The target is a protein from Pseudomonadota annotated as containing a zinc- or iron-chelating domain, and the sequence used may be just one domain of it.

Target sequence: MGKKRNKPMERVCDGCTACCDGWVRITIDGQEAWPGHPCPHSTGSGCAIYENRPDDPCRQFWCGWMLPNSPLPDWIKPDEAKVMVLFAKLTWQSLPVDVALPVGKRIPPRALNWLKAFAEREMRPLIWAECIEENGELQKEQLLYAWGPPAFQQAVQQWQAEGRKLW

The starting design, a 70-residue minibinder: QWQPIRAARVLLRPRAELRDEDGRLLERPPLAVPAEGAQVRRDGEQAVVRVIYEGQPYTVDLRMVTLVPQ

Modelled complex:
Amino acid sequence: MGKKRNKPMERVCDGCTACCDGWVRITIDGQEAWPGHPCPHSTGSGCAIYENRPDDPCRQFWCGWMLPNSPLPDWIKPDEAKVMVLFAKLTWQSLPVDVALPVGKRIPPRALNWLKAFAEREMRPLIWAECIEENGELQKEQLLYAWGPPAFQQAVQQWQAEGRKLW
Amino acid sequence: QWQPIRAARVLLRPRAELRDEDGRLLERPPLAVPAEGAQVRRDGEQAVVRVIYEGQPYTVDLRMVTLVPQ
Repeated sequence: MGKKRNKPMERVCDGCTACCDGWVRITIDGQEAWPGHPCPHSTGSGCAIYENRPDDPCRQFWCGWMLPNSPLPDWIKPDEAKVMVLFAKLTWQSLPVDVALPVGKRIPPRALNWLKAFAEREMRPLIWAECIEENGELQKEQLLYAWGPPAFQQAVQQWQAEGRKLW
Repeated sequence: QWQPIRAARVLLRPRAELRDEDGRLLERPPLAVPAEGAQVRRDGEQAVVRVIYEGQPYTVDLRMVTLVPQ
């Protein structure tokens, strides 16, 4: 008997719509969502097709906060801490590389400092983004920061120059 | 409008093309510059970064830039 009521620590989105609102770039039915350009099914408070969400990307997507045994503290919930963490989106020299995406223009300092410390403690190089604003509109292109050894920083430069999709 | 960059250093790809205010290509660009005074904006269909190198502003394609945080 798998009793959810006996697992009070189980995480739920509880009103968080960060992924549907385009803070992570996703494609749904051939339509791309990105910051300032939410999924066409987003209502601003939920998903209009929630019961019929596609398996890829929606049912298969788990932000890092929602993952089973997530190392993120409760307060780094994306809609609260204004950051969405994606674990192990890349590998560099056999190390997992994590990506942190702002829910907004930039990641707030408290969350960013925690993530930088986490990356160092866990030997997980970190990439994060900051949005670029033009005439009040967030752009698809973003600033990218590399937190790791110089060789990792060079690898991120190479990936960017190649046009490689990092998440 | 230009948006300030909050970083310690701007890393540049070895083949990055840095152009001065007159559009002239810097012949021997550095591989890294301090991020002090660095800015970013969209310029047409591309995003560009402005850096200050040896007291002079240069622009470079955002894709050739990686930021090292403080």

The site on the target spans a strand (L143 to W147), a glutamine-rich helix (Q153 to A161) and loop residues including I132, E134, Q139 and E141. All structures and binding effects here are computed estimates, untested by experiment. Each step mutates the template, meaning the best design so far, and is compared with it. Mutations always refer to the binder.

## Step 1: V40I

The V40I variant shows much poorer predicted binding. V40, on the binder's third strand, packs against target I132 and L143. Isoleucine adds only a methylene, yet no reliable complex emerges, suggesting that this hydrophobic contact has little spare room.

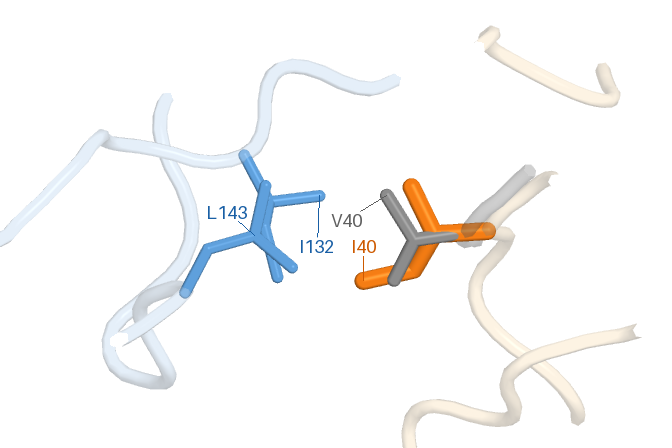
V40I beside target I132 and L143, with the old side chain gray, the new one orange and target residues blue. Dashes in these pictures mark polar contacts in a single prediction; the discussion ignores those that don't recur across predictions.

## Step 2: R13Q+L67Y

The R13Q+L67Y form is predicted to grip the target less tightly. Binder loop residue R13 lies against target Q157 and A161 and hydrogen-bonds to Q158. Binder L67 packs on target L143 and Y145 while its backbone pairs with L144 and A146. The variant's placement is uncertain, and either the shorter glutamine or the bulkier tyrosine could be responsible.

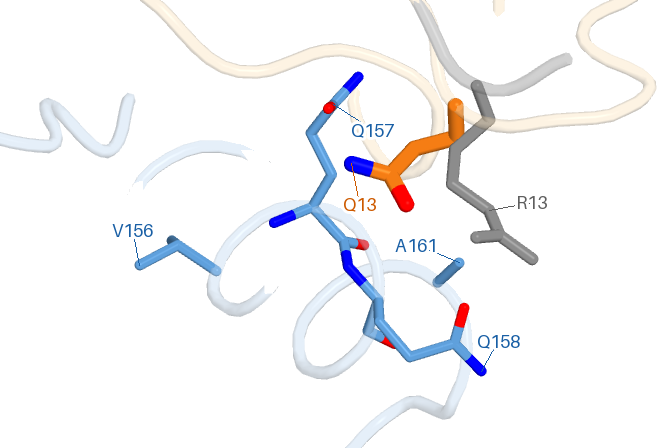
R13Q, overlaid on the template's pose, near target Q157, Q158 and A161.

## Step 3: E45L+L62R

One would expect E45L+L62R to bind far more weakly than the template. Both positions sit in loops: E45 grazes target E141, and L62 brushes the area around target I132 and L143. No dependable pose results. Such light contacts explain little, though a charge at 62 might disturb the binder's own packing.

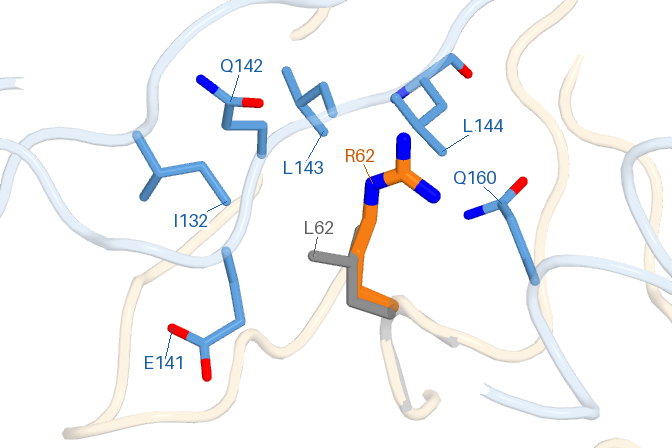
L62R, overlaid on the template's pose, near target I132, E141, L143 and Q160.

## Step 4: L11F

For L11F, predicted affinity is sharply down. L11, on the binder's first strand, rests on target Q153. The model cannot place the variant with confidence; a rigid ring may fit against the helix less easily than leucine.

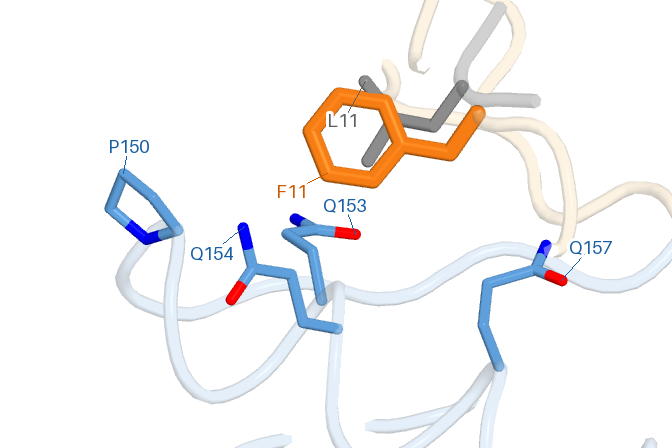
L11F with target P150, Q153, Q154 and Q157.

## Step 5: R41N+V65I

The R41N+V65I variant shows much weaker modeled binding. Binder R41 scarcely reaches target E134, and V65 bonds to target Q160 through its backbone. Neither strand residue offers much side-chain contact, so the interface does not explain why the pose becomes uncertain.

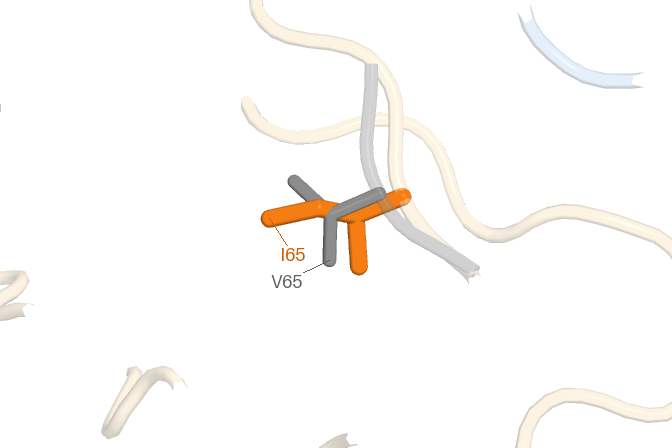
V65I, overlaid on the template's pose, with no target residue near enough to draw.

## Step 6: L12K+V68P

The L12K+V68P form has a far looser predicted grip. Binder L12 makes a backbone hydrogen bond to target Q157, and V68 packs on target Q153. The docking is left unresolved. Proline could distort the strand that pairs with the target, but the lysine may also contribute.

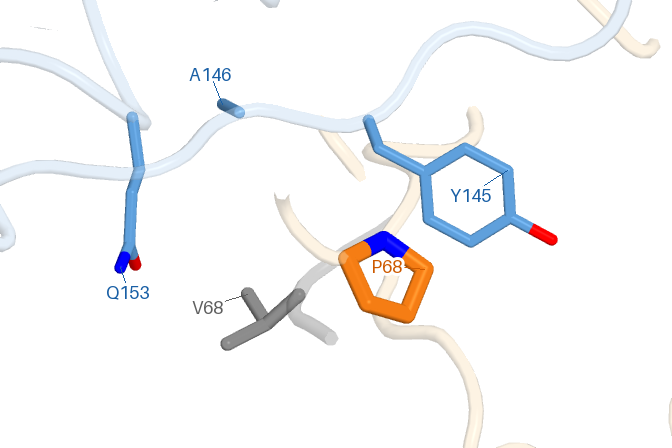
V68P, overlaid on the template's pose, near target Y145, A146 and Q153.

## Step 7: L12Y+T66Y

One would expect L12Y+T66Y to bind much more weakly. T66, on the binder's sixth strand, sits against target V156 and Q157 and hydrogen-bonds to Q160 and the Q157 backbone; L12 also bonds to Q157. The tyrosines may crowd this helix, although no trustworthy pose is available to confirm it.

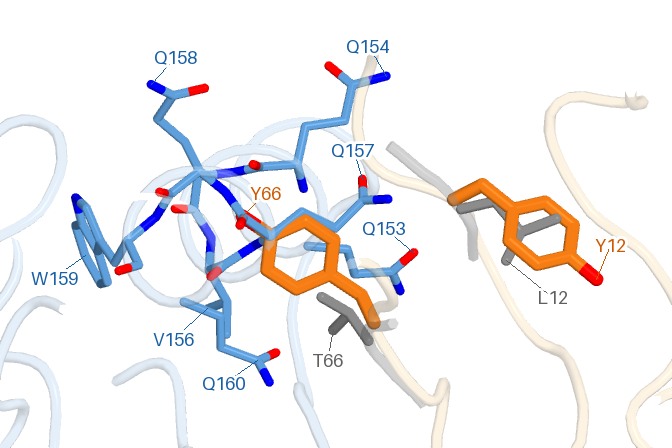
T66Y and L12Y, overlaid on the template's pose, along target Q153 to Q160.

## Step 8: Q1Y+Q3L

With Q1Y+Q3L, computed affinity falls steeply. At the binder's N-terminus, Q1 just reaches target E134, while Q3 hydrogen-bonds to the backbone of target C131 and E133. Leucine's side chain cannot make those bonds, which may be why the complex is poorly defined.

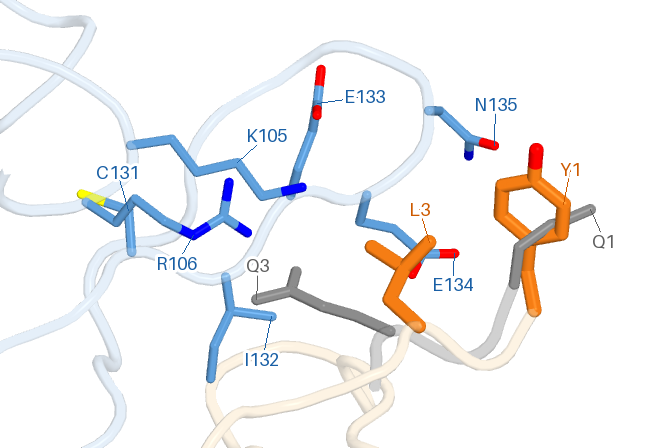
Q3L and Q1Y, overlaid on the template's pose, near target C131, E133 and E134.

## Step 9: Q3R+L67M

The Q3R+L67M variant shows poorer predicted binding, again without a settled pose. Arginine may miss Q3's bonding geometry with the target loop, and flexible methionine may fit target L143 and Y145 less snugly than leucine. Their effects cannot be separated.

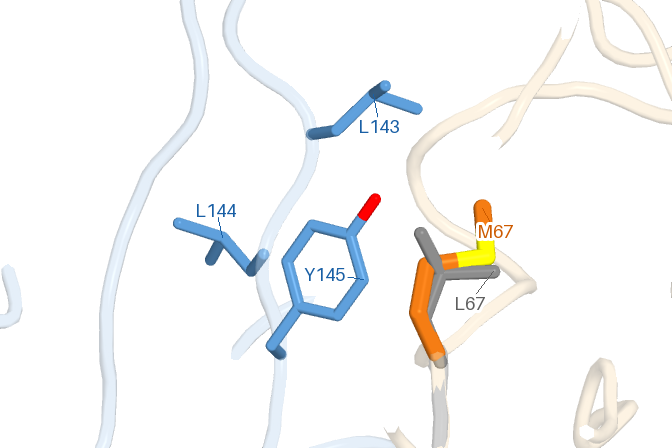
L67M beside target L143, L144 and Y145.

## Step 10: A47L+T66V

The A47L+T66V form is predicted to grip the target far more tightly. On the binder's fourth strand, leucine keeps alanine's contact with target E141 and also reaches I132. V66 gives up threonine's hydrogen bonds but packs on target V156, Q157 and Q160. Binder R42 gains a backbone bond to target E134, while the backbone bonds from L12 to target Q157 and from R63 to target A161 disappear.

Better nonpolar packing plausibly outweighs the lost bonds, though neither mutation can be credited alone. Both enter the template.

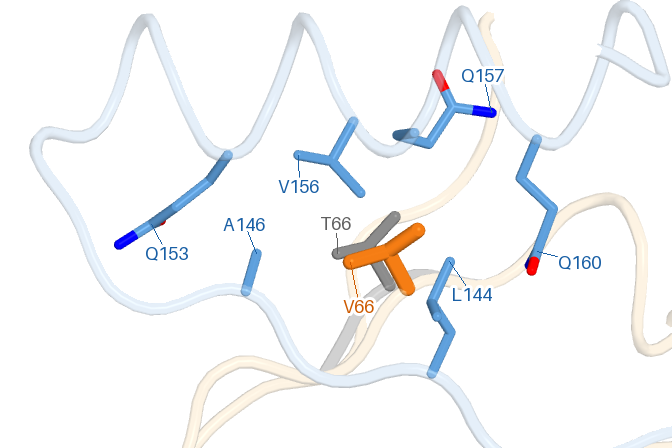
T66V among target V156, Q157 and Q160.

## Step 11: V40M

One would expect V40M to bind far more weakly than the template. Methionine is longer than the valine lying against target I132 and L143, and the binder's position becomes unclear. As with isoleucine, extra size seems unwelcome.

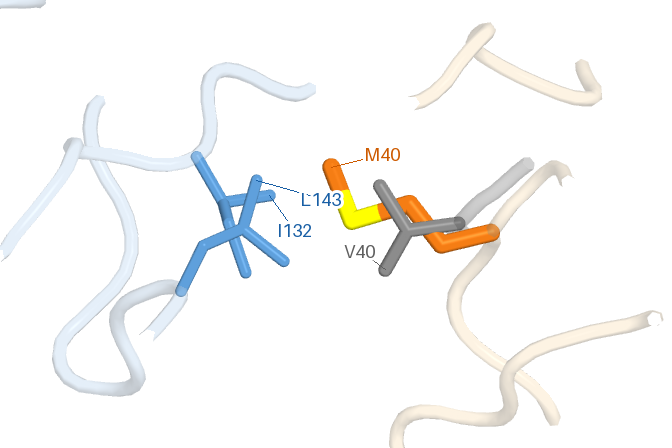
V40M beside target I132 and L143.

## Step 12: R9Y

For R9Y, predicted affinity is up. R9, on the binder's first strand, only skims target Q153, and tyrosine makes no lasting target contact. Elsewhere, binder L11 gains packing on target Q154, and R63 recovers its backbone bond with target A161. The benefit therefore looks indirect, perhaps through how the strand sits. R9Y is carried forward.

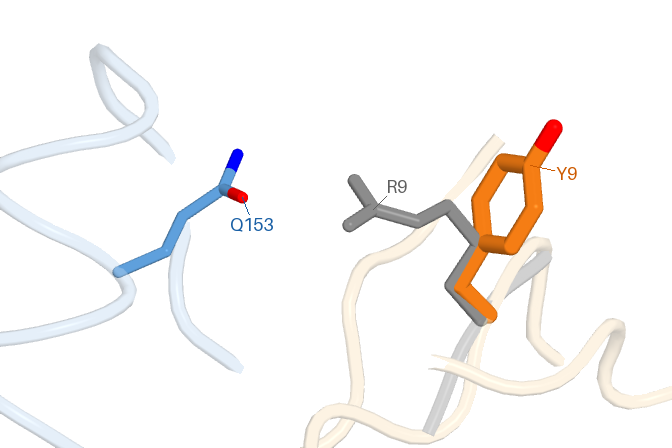
R9Y near target Q153.

## Step 13: R13H+L47I

The R13H+L47I variant shows better predicted binding. In this template, R13 only packs on target Q157 and A161. Histidine keeps those contacts and both packs on and hydrogen-bonds to Q158, so a compact polar ring may suit the helix. I47 retains target E141 but loses I132. The pair joins the template, their separate contributions unknown.

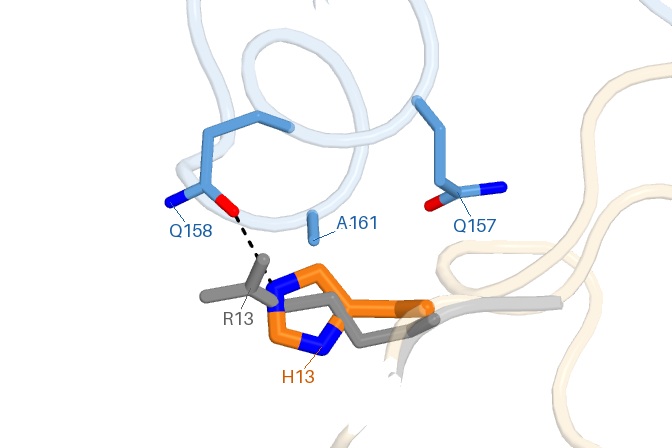
R13H against target Q157, Q158 and A161.

## Step 14: I47H+L67E

The I47H+L67E form has a much weaker predicted hold, with no convincing docked arrangement. Histidine replaces an aliphatic contact with target E141, and glutamate brings a charge to the hydrophobic surface of target L143 and Y145. Burying that charge is a likely cost, though histidine may share the blame.

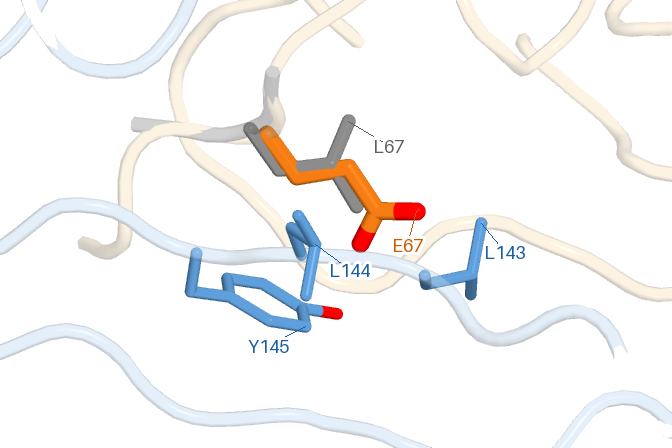
L67E, overlaid on the template's pose, beside target L143, L144 and Y145.

## Step 15: L11F

One would expect L11F, on the present template, to bind more weakly. Here L11 packs on target Q153 and Q154 and makes a backbone hydrogen bond to Q157. Phenylalanine packs on all of these but loses the bond, suggesting that the ring displaces the backbone.

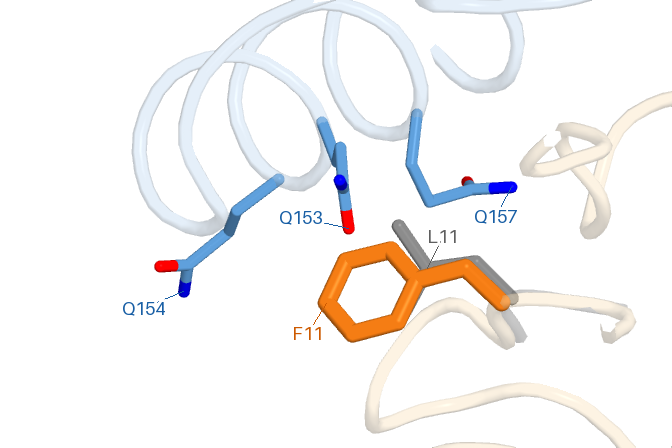
L11F against target Q153, Q154 and Q157.

## Step 16: H13T+R42K

With H13T+R42K, computed affinity drops. T13 gains a backbone bond to target Q157 but loses Q158. On the third strand, K42 keeps arginine's bonds to target E134 and Q139 but not its salt bridge with E141, perhaps because lysine is shorter. Binder I47 picks up target I132 and Q139, while V40 loses I132 and Q3 loses its bond to C131. The missing polar contacts probably outweigh the gains.

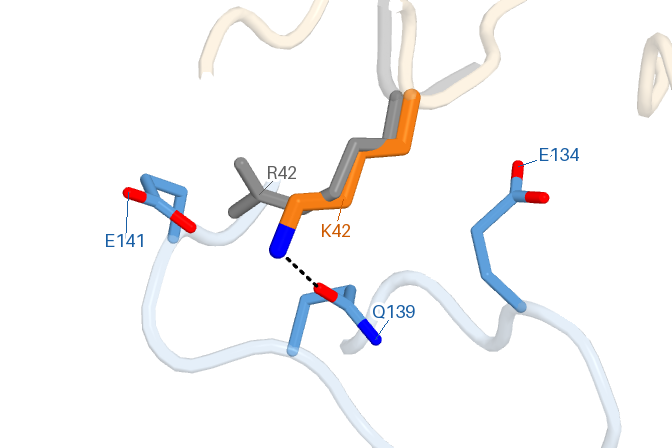
R42K with target E134, Q139 and E141.

## Step 17: H13N+V66T

The H13N+V66T variant shows essentially unchanged predicted binding. N13 hydrogen-bonds to target Q157 and Q158, T66 restores its bonds to target Q160 and the Q157 backbone, and binder R63 adds bonds to target Q157 and A161. These bring no net gain, possibly because exposed polar groups already bond well with water. The template stays.

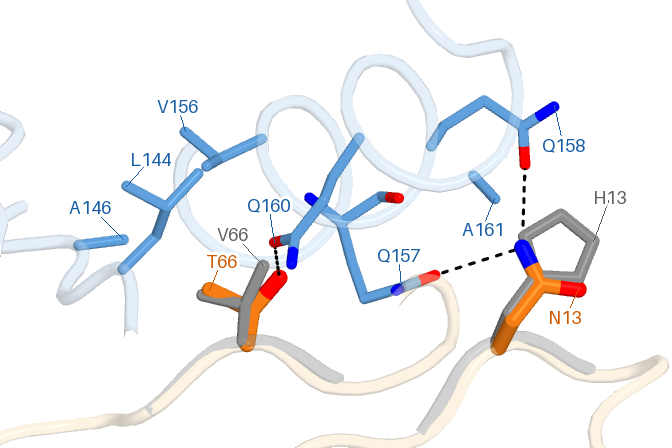
V66T and H13N near target V156, Q157, Q158, Q160 and A161.

## What the target wants

The best design comes from step 13 and carries R9Y+R13H+A47I+T66V. Its modeled interface is confident, and its predicted binding is far better than the start's.

Final sequence: QWQPIRAAYVLLHPRAELRDEDGRLLERPPLAVPAEGAQVRRDGEQIVVRVIYEGQPYTVDLRMVVLVPQ

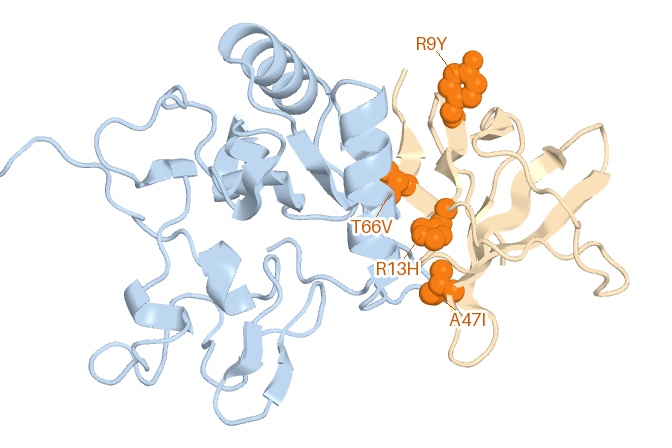
The final complex, with the target pale blue, the binder pale orange and side chains that differ from the start as orange spheres.

The predictions favor a binder strand that pairs with the backbone of target L144 and A146, with L67 covering L143 and Y145 and P69 resting on W128, Y145 and W147. Every replacement of L67 fared worse, though always alongside another mutation.

Against the target helix, they favor leucine at binder position 11, a compact polar residue able to bond to Q158 at 13, and a small branched residue at 66. H13 with V66 and N13 with T66 do about equally well. Tyrosine at 9 appears to help indirectly.

Toward the target loops, they favor valine at binder position 40, leucine or isoleucine at 47, arginine at 42 to reach E141, and glutamine at 3 to bond to the backbone. The clearest things to avoid are larger side chains at 40 and phenylalanine at 11. Paired mutations also caution against tyrosine at 66, charge at 62 or 67, and proline at 68.